The target is a DUF3795 domain-containing protein from Methanobacteriaceae: MKMPEKIDNMMFAPCGMNCKLCIKHISKSNPCPGCLIDSPNKTKNALKCKIKKCLETKRVKYCGRCSEFPCKLMKKQDKNYKKRYNYSTLDNAKRITYTGINRIMLEDKLNWECPSCGGIISIQERVCSDCGLNKED

The starting binder is a nanobody, numbered sequentially along its chain: QVQLVESGGGLVQPRGSLRLSCAASGFTSEIRAVSWYRQAPGKEREMVSTIGFELGRTNYSDSVKGRFTISRDNAKNTVYLHMNSLKPEDTAVYYCNARLGRSSPWGQGTQVTVSS

Predicted structure:
């Protein structure tokens, strides 16, 4: 999947995940449309997400704007993503307030676009989805 | 930490076959993808093939497509490169690389030589 010229702001998940960089989204078959899109094509994990269910109850769009931030659910998810992928969803969720979503998406395009072919590099695998080239940090 | 050891290299005739192995040890559950790279003398290291662990997606460079196959055996913590229809241009040191969240370790390499 090629990196778009601009990442749609709807791809920013309430928990701080950028769904454009998710391996489930960049799949060739049955791609996840993102956490904020109402669709039957969401992954089982996206459908069962406790954070999204919490936000529906609290009527808050982003965890970074919740009065309870950073809560136990966010800290647990962040610890798992840091350990597995070296990626902080909590830091990203916090950036909504200080950096703004447009800037976050611009930075993510620059950091996660494959320099060889323009494909999307996933946070889970850190290789280009189109050519397989390793992400350099 | 994760250590990677390549094996299966050697001298082979043109149109021959080899199977390279990349055996991983240590905290292998943290590995998210494995790639094979190769470097011929005087040339830059180039990507050969990648397997992603999340969906099992495979990628190949154009120079090896249809001739090489990457696979993994999760029970043995080993990734294979099955090389068929070998050419003299495939002569190189082959390295495996693992993608982890905080690091990207390399193996020591295994030499593949295709006689001319």
């Amino acid at each position: 999947m090629k990196m778009p010229e601009k990442i749609d702001n709807m791809m920013f998940a309430p928990c701080g995940m950028n769904c454009k960089l998710c391996i489930k989204h960049i799949s060739k078959s049955n791609p996840c449309p993102g956490c904020l899109i109402d669709s039957p094509n969401k992954t089982k994990n996206a459908l069962k997400c406790k954070i999204k269910k919490c936000l529906e109850t609290k009527r808050v769009k982003y965890c970074g704007r919740c009065s309870e931030f950073p809560c136990k659910l966010m800290k647990k998810q962040d610890k798992n993503y840091k350990k597995r992928y070296n990626y902080s969803t909590l830091d990203n969720a916090k950036r909504i307030t200080y950096t703004g979503i447009n800037r976050i998406m611009l930075e993510d395009k620059l950091n996660w676009e494959c320099p060889s072919c323009g494909g999307i590099i996933s946070i889970q695998e850190r290789v280009c989805s189109d050519c397989g080239l390793n992400k350099e940090d | 930490q994760v250590q990677l050891v390549e094996s299966g290299g050697g001298l082979v005739q043109p149109r021959g076959s080899l199977r390279l192995s990349c055996a991983a040890s240590g905290f292998t559950s943290e590995i998210r993808a494995v790639s094979w790279y190769r470097q011929a003398p005087g040339k830059e290291r180039e990507m050969v093939s990648t397997i992603g662990f999340e969906l099992g997606r495979t990628n190949y460079s154009d120079s090896v497509k249809g001739r090489f196959t990457i696979s993994r055996d999760n029970a043995k913590n080993t990734v294979y490169l099955h090389m068929n229809s070998l050419k003299p241009e495939d002569t190189a040191v082959y390295y495996c690389n693992a993608r982890l969240g905080r690091s990207s370790p390399w193996g020591q390499g295994t030499q593949v030589t295709v006689s001319s």

All structures and changes in binding here are predicted, not measured.

Round 1 changes G to R at position 101 in CDR3, where the glycine backbone hydrogen-bonds to target N86. With this mutation installed, the design is predicted to be an inferior binder. The complex cannot be modelled reliably, but arginine may sit poorly near the target's positive K83 and R84.

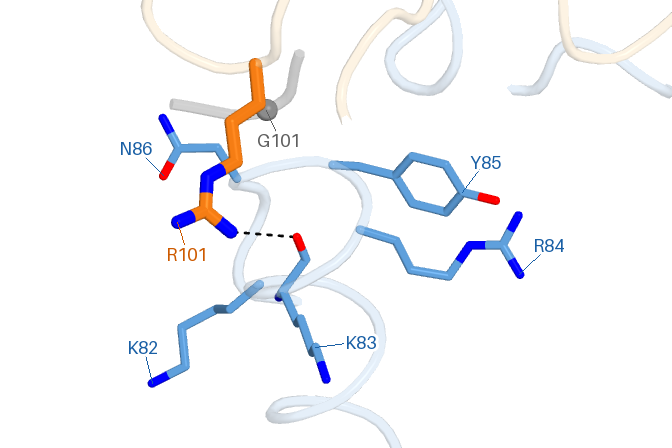
G to R at position 101, with the old residue gray, the new one orange and target K82 to N86 blue. Throughout, dashed lines are the polar contacts of just the one model drawn; the text goes by what most predictions agree on, which may be fewer bonds.

Round 2 changes G to S at position 101, replacing the same glycine beside target N86. The prediction is that this may render the binder more potent, and it becomes the template, the design carried forward. Serine rests against target Y85 and its backbone bonds to target R126, suggesting that a small side chain fills this space usefully.

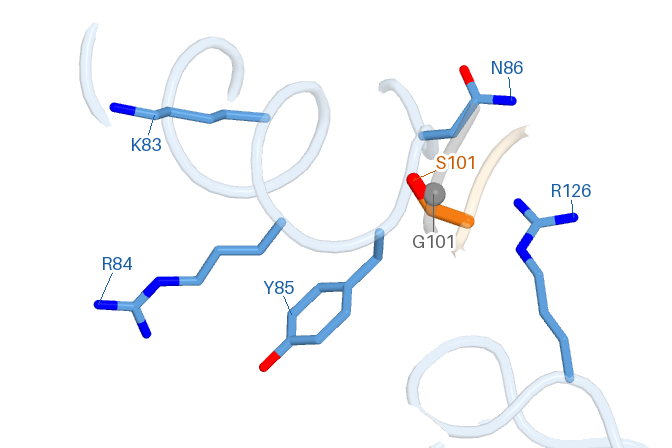
G to S at position 101, with target Y85, N86 and R126.

Round 3 changes N to L at position 59 in CDR2. The asparagine bonds to the backbone of target D130 and touches C131 and G132. With leucine in place, the modelled binder appears to underperform the template badly. No dependable pose emerges; leucine's branched shape may fit this loop poorly.

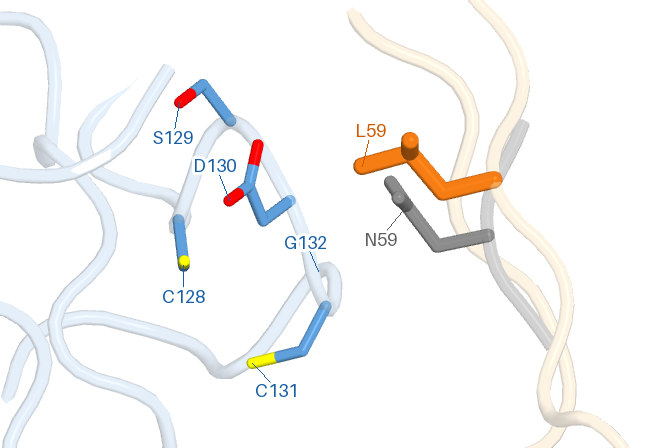
N to L at position 59, with target C128 to G132.

Round 4 changes E to D at position 30 and V to M at position 34, both in CDR1. E30 grazes target K83, and V34 has no lasting contact. On this prediction, the pair would make binding stronger, and both join the template. Neither new residue steadily touches the target, so the effect is probably indirect: binder Y37 and M47 now meet target L133, and binder E54 meets target Q124.

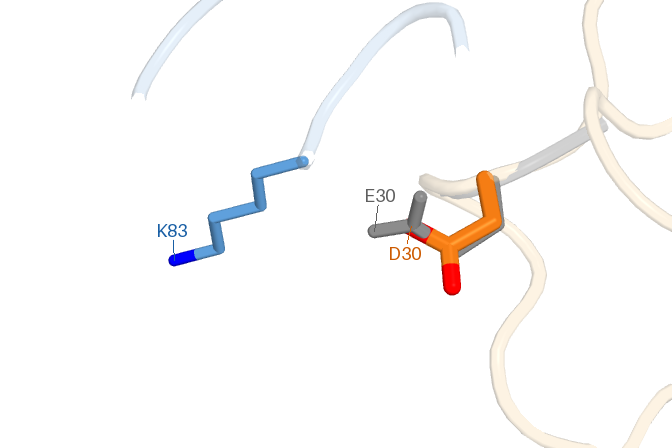
E to D at position 30, with target K83.

Round 5 changes R to I at position 32, T to N at position 50 and R to S at position 57. In CDR1, R32 lies against target Y85, Q124 and E125. In CDR2, T50 touches target V127 and bonds to the G132 backbone, while R57 bonds to the target backbone at I26 and S129. The result is predicted to be a far inferior binder. With no trustworthy pose, the loss cannot be traced to any one mutation.

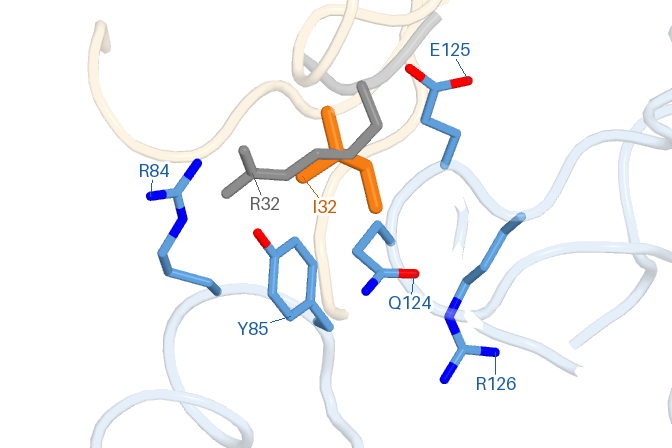
R to I at position 32, with target R84, Y85, Q124 and E125.

Round 6 changes L to I at position 55, L to Y at position 100 and S to P at position 103. L55 in CDR2 rests on target helix residues I23 and K24; the two CDR3 residues only brush target R126 and D137, respectively. These mutations are expected to render the binder much less potent. Its placement is uncertain, though altered branching or a proline-constrained backbone could disturb the loops.

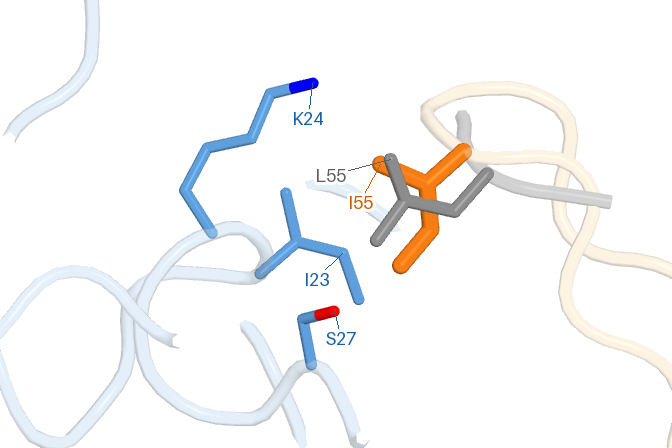
L to I at position 55, with target I23, K24 and S27.

Round 7 changes S to A at position 35, G to Q at position 52 and R to H at position 102, one per CDR. S35 skims target G132, G52 skims target E125, and R102 hydrogen-bonds to target N86. The modelled binder appears to fall far short of the template. No reliable structure shows why, but glutamine may need more room than glycine leaves.

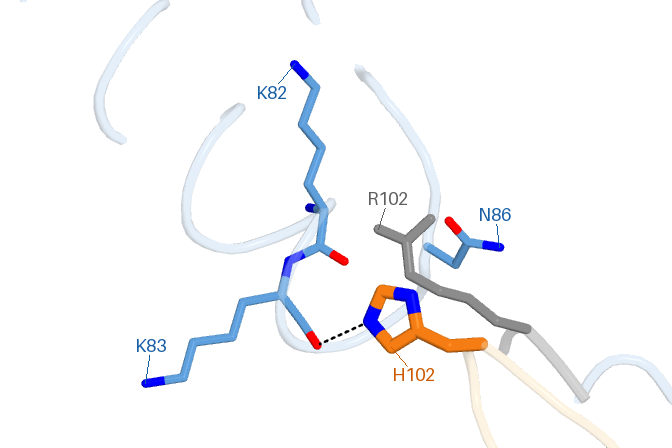
R to H at position 102, with target K82, K83 and N86.

Round 8 changes R to N at position 99 and S to R at position 101 in CDR3. R99 lies along target R126, V127 and N134, bonds to the K135 backbone and forms a salt bridge with D137; S101 meets target Y85 and R126. On this prediction, binding would be much weaker. The pose is unresolved, but short, neutral asparagine is unlikely to replace arginine's reach and charge.

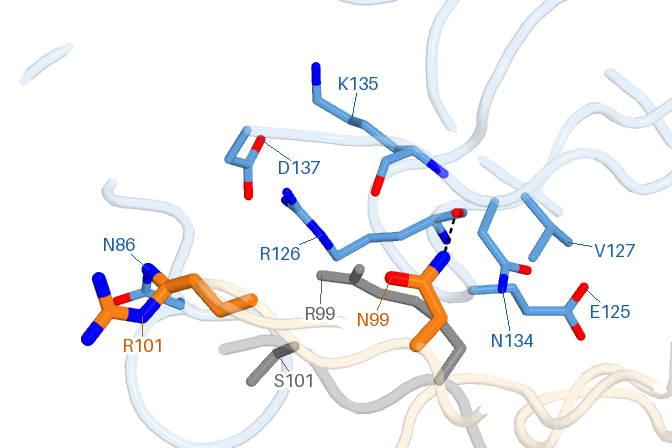
R to N at position 99 and S to R at position 101, with target N86, R126, N134 and D137.

Round 9 changes N to F at position 59 and R to Q at position 102. N59 bonds to the target backbone at S129 and D130, and R102 to target N86. With both installed, the design is predicted to be a roughly equivalent binder, and the template stays. Q102 keeps the N86 bond, while F59 lies along target S129 to G132. Its flat ring may offset the lost hydrogen bonds in a way leucine cannot.

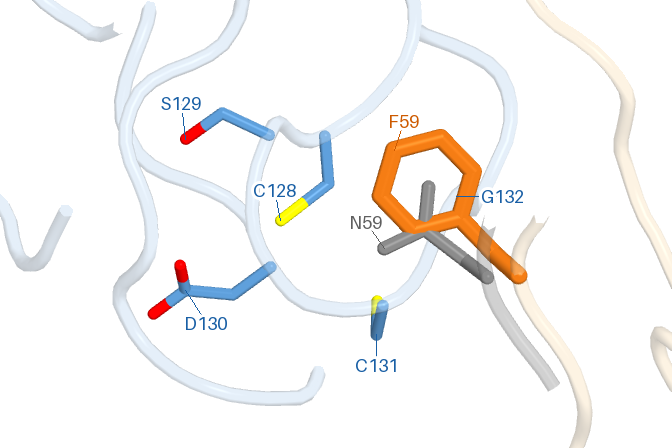
N to F at position 59, with target C128 to G132.

Round 10 changes F to T at position 53 in CDR2, where the backbone bonds to target E125. As computed, this may render the binder far less potent. Threonine hardly reaches E125, and binder E54 loses its own backbone bond to E125 and its contact with target Q124. The ring probably helps hold CDR2 in shape.

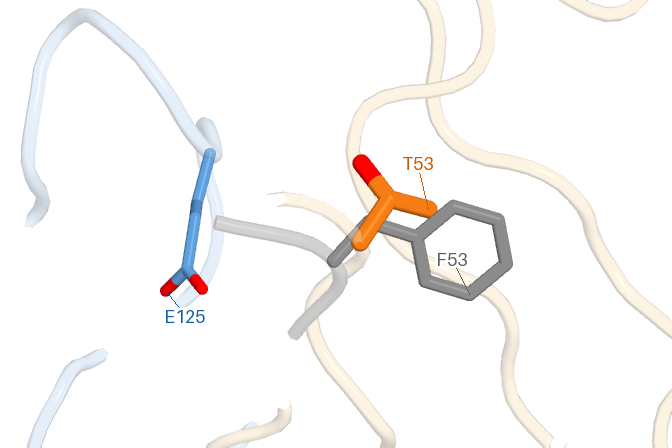
F to T at position 53, with target E125.

Round 11 changes G to S at position 52 and S to R at position 101. G52 grazes target E125, and S101 meets target Y85 and R126. With both in place, the modelled binder appears to underperform the template. S52 bonds to E125, but binder F53 stops doing so, and R101 extends to target K83 and R84. The lost bond or the crowding of positive charges may outweigh the added contacts.

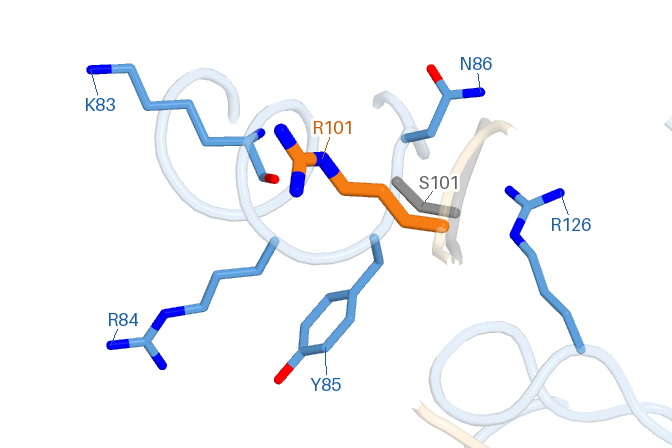
S to R at position 101, with target K83, R84, Y85 and R126.

Round 12 changes R to Y at position 32. The arginine touches target Y85, Q124 and E125, close to the like charge of R84. On this prediction, tyrosine would make binding much weaker. No convincing pose remains. Arginine's flexibility and its charge near target E125 may matter more than any repulsion from R84.

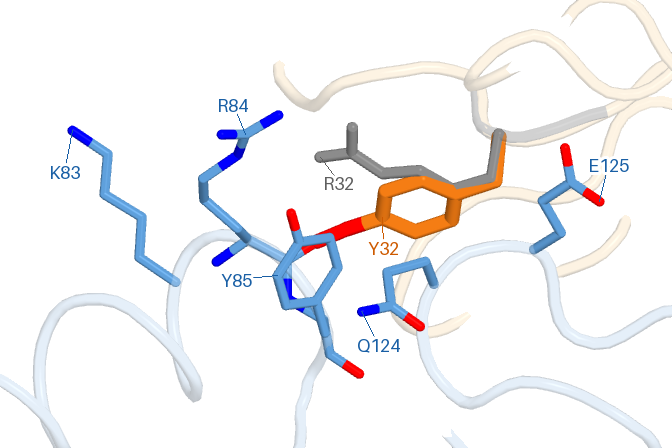
R to Y at position 32, with target R84, Y85, Q124 and E125.

Round 13 changes R to K at position 57, N to K at position 59 and N to R at position 97. R57 bonds to the target backbone at I26 and S129, N59 at S129 and D130, and N97 in CDR3 bonds to target N134. With these installed, the design is predicted to be a superior binder and becomes the template. K57 touches target S27, and K59 keeps the S129 bond while lying along target D130 to G132. R97 rests on target N134 and forms a salt bridge with E136. Positive charge plausibly suits this acidic stretch, though no mutation is tested alone.

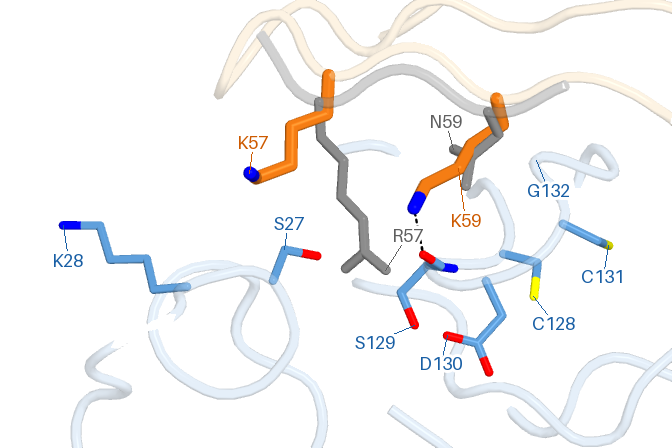
R to K at position 57 and N to K at position 59, with target S27 and S129 to G132.

Round 14 changes L to F at position 55 and R to Y at position 99. L55 contacts target I23, S27 and E125, while R99 spans target R126, V127, N134, K135 and D137. The pair is expected to render the binder far less potent. The model settles on no clear pose, but tyrosine cannot keep the D137 salt bridge, and either ring may be too bulky.

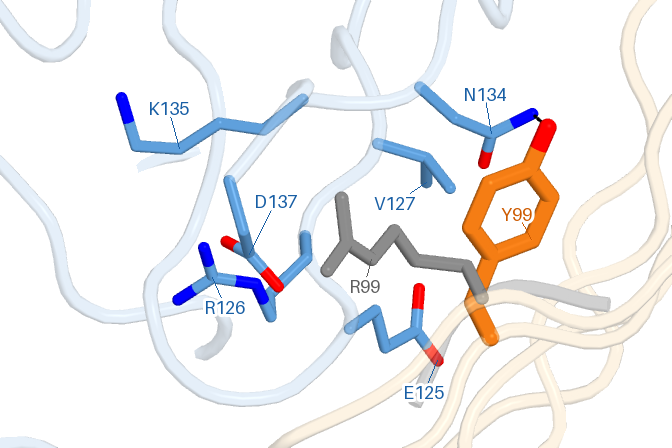
R to Y at position 99, with target R126, V127, N134 and D137.

Round 15 changes F to T at position 53 and S to R at position 101. F53 bonds through its backbone to target E125, and S101 contacts target Y85, N86 and R126. The modelled binder appears to trail the template. T53 keeps the backbone bond here, R101 again reaches target K83 and R84, and binder R102 loses its bond to the target K82 backbone. Charge repulsion or the missing ring could be responsible.

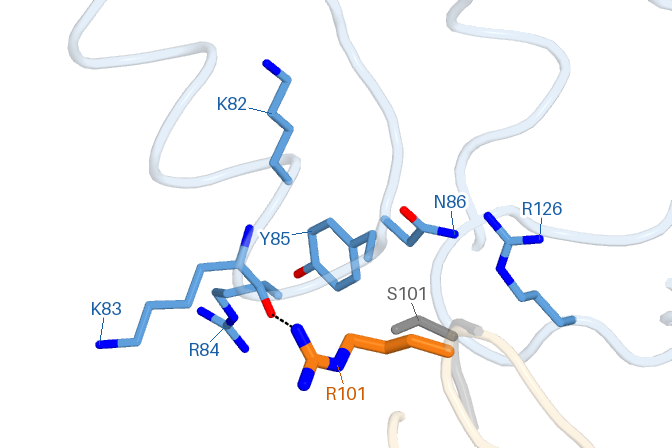
S to R at position 101, with target K82 to N86 and R126.

Round 16 changes A to N at position 33 in CDR1 and T to N at position 50. Both old residues touch target V127, and T50 bonds to the target G132 backbone. On this prediction, binding would be much weaker. N33 gains bonds to target E125 and N134, but N50 makes only glancing contact, and binder Y37 and M47 lose target L133. Larger polar groups around nonpolar V127 may unseat the target loop.

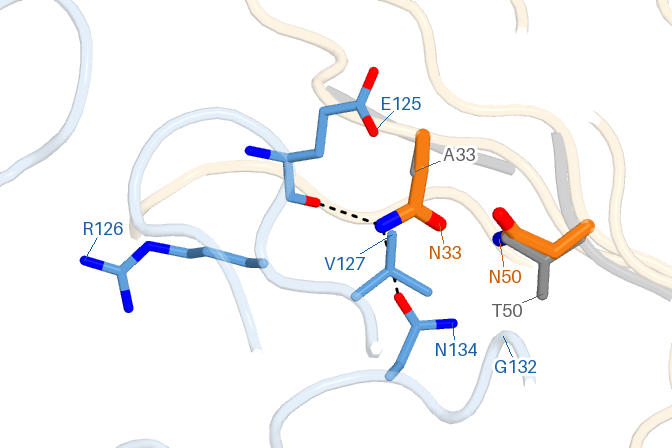
A to N at position 33 and T to N at position 50, with target E125, V127, G132 and N134.

Round 17 changes T to S at position 50 and G to F at position 52. T50 contacts target V127 and G132, and G52 brushes target E125. With both installed, the design is predicted to be a far inferior binder. It cannot be placed reliably; losing threonine's methyl group or crowding in a ring could each contribute.

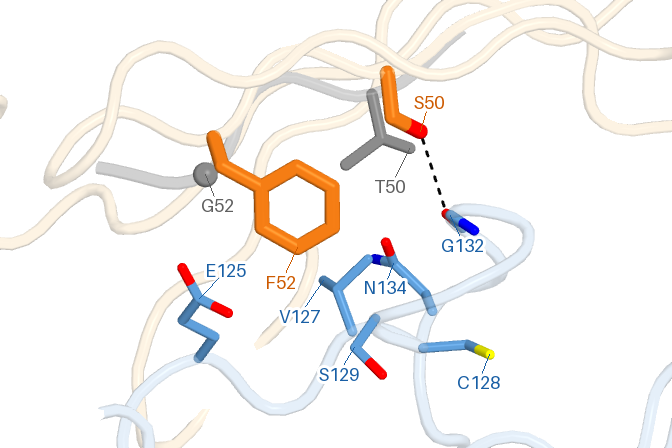
T to S at position 50 and G to F at position 52, with target E125, V127 and G132.

The best design is the round 13 template, predicted to bind far better than the start. It carries D30, M34, K57, K59, R97 and S101: QVQLVESGGGLVQPRGSLRLSCAASGFTSDIRAMSWYRQAPGKEREMVSTIGFELGKTKYSDSVKGRFTISRDNAKNTVYLHMNSLKPEDTAVYYCRARLSRSSPWGQGTQVTVSS

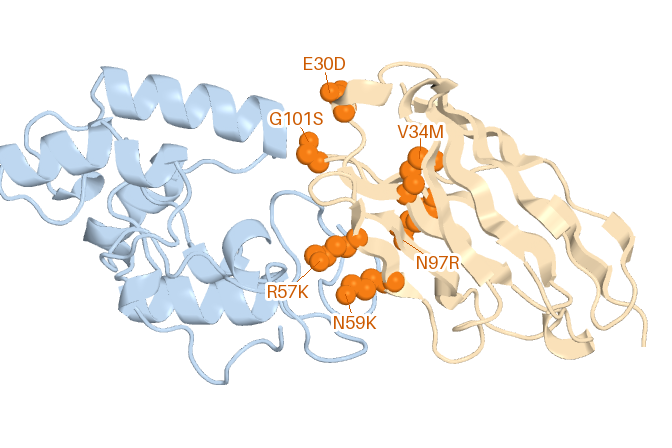
The final complex, with the target pale blue, the binder pale orange and the mutated side chains as orange spheres.

The predictions favor a binder that follows the target loop from Q124 to D137, often bonding to its backbone. Long, positive side chains suit it: binder R97 and R99 pair with target E136 and D137, while binder R32 and K59 lie beside target E125 and D130. Compact binder A33 and T50 cover target V127, and framework Y37 and M47 meet target L133. In CDR2, the predictions favor keeping tiny G52, aromatic F53 and aliphatic L55 around the backbone that holds target E125. Near target Y85 and N86, they favor a small serine at binder position 101 and a hydrogen-bond donor at 102.

They disfavor arginine at 101, leucine at 59, tyrosine at 32 and threonine at 53. Enlarging 33 or 52 and replacing T50 or R99 also look costly, although that evidence comes only from combined mutations.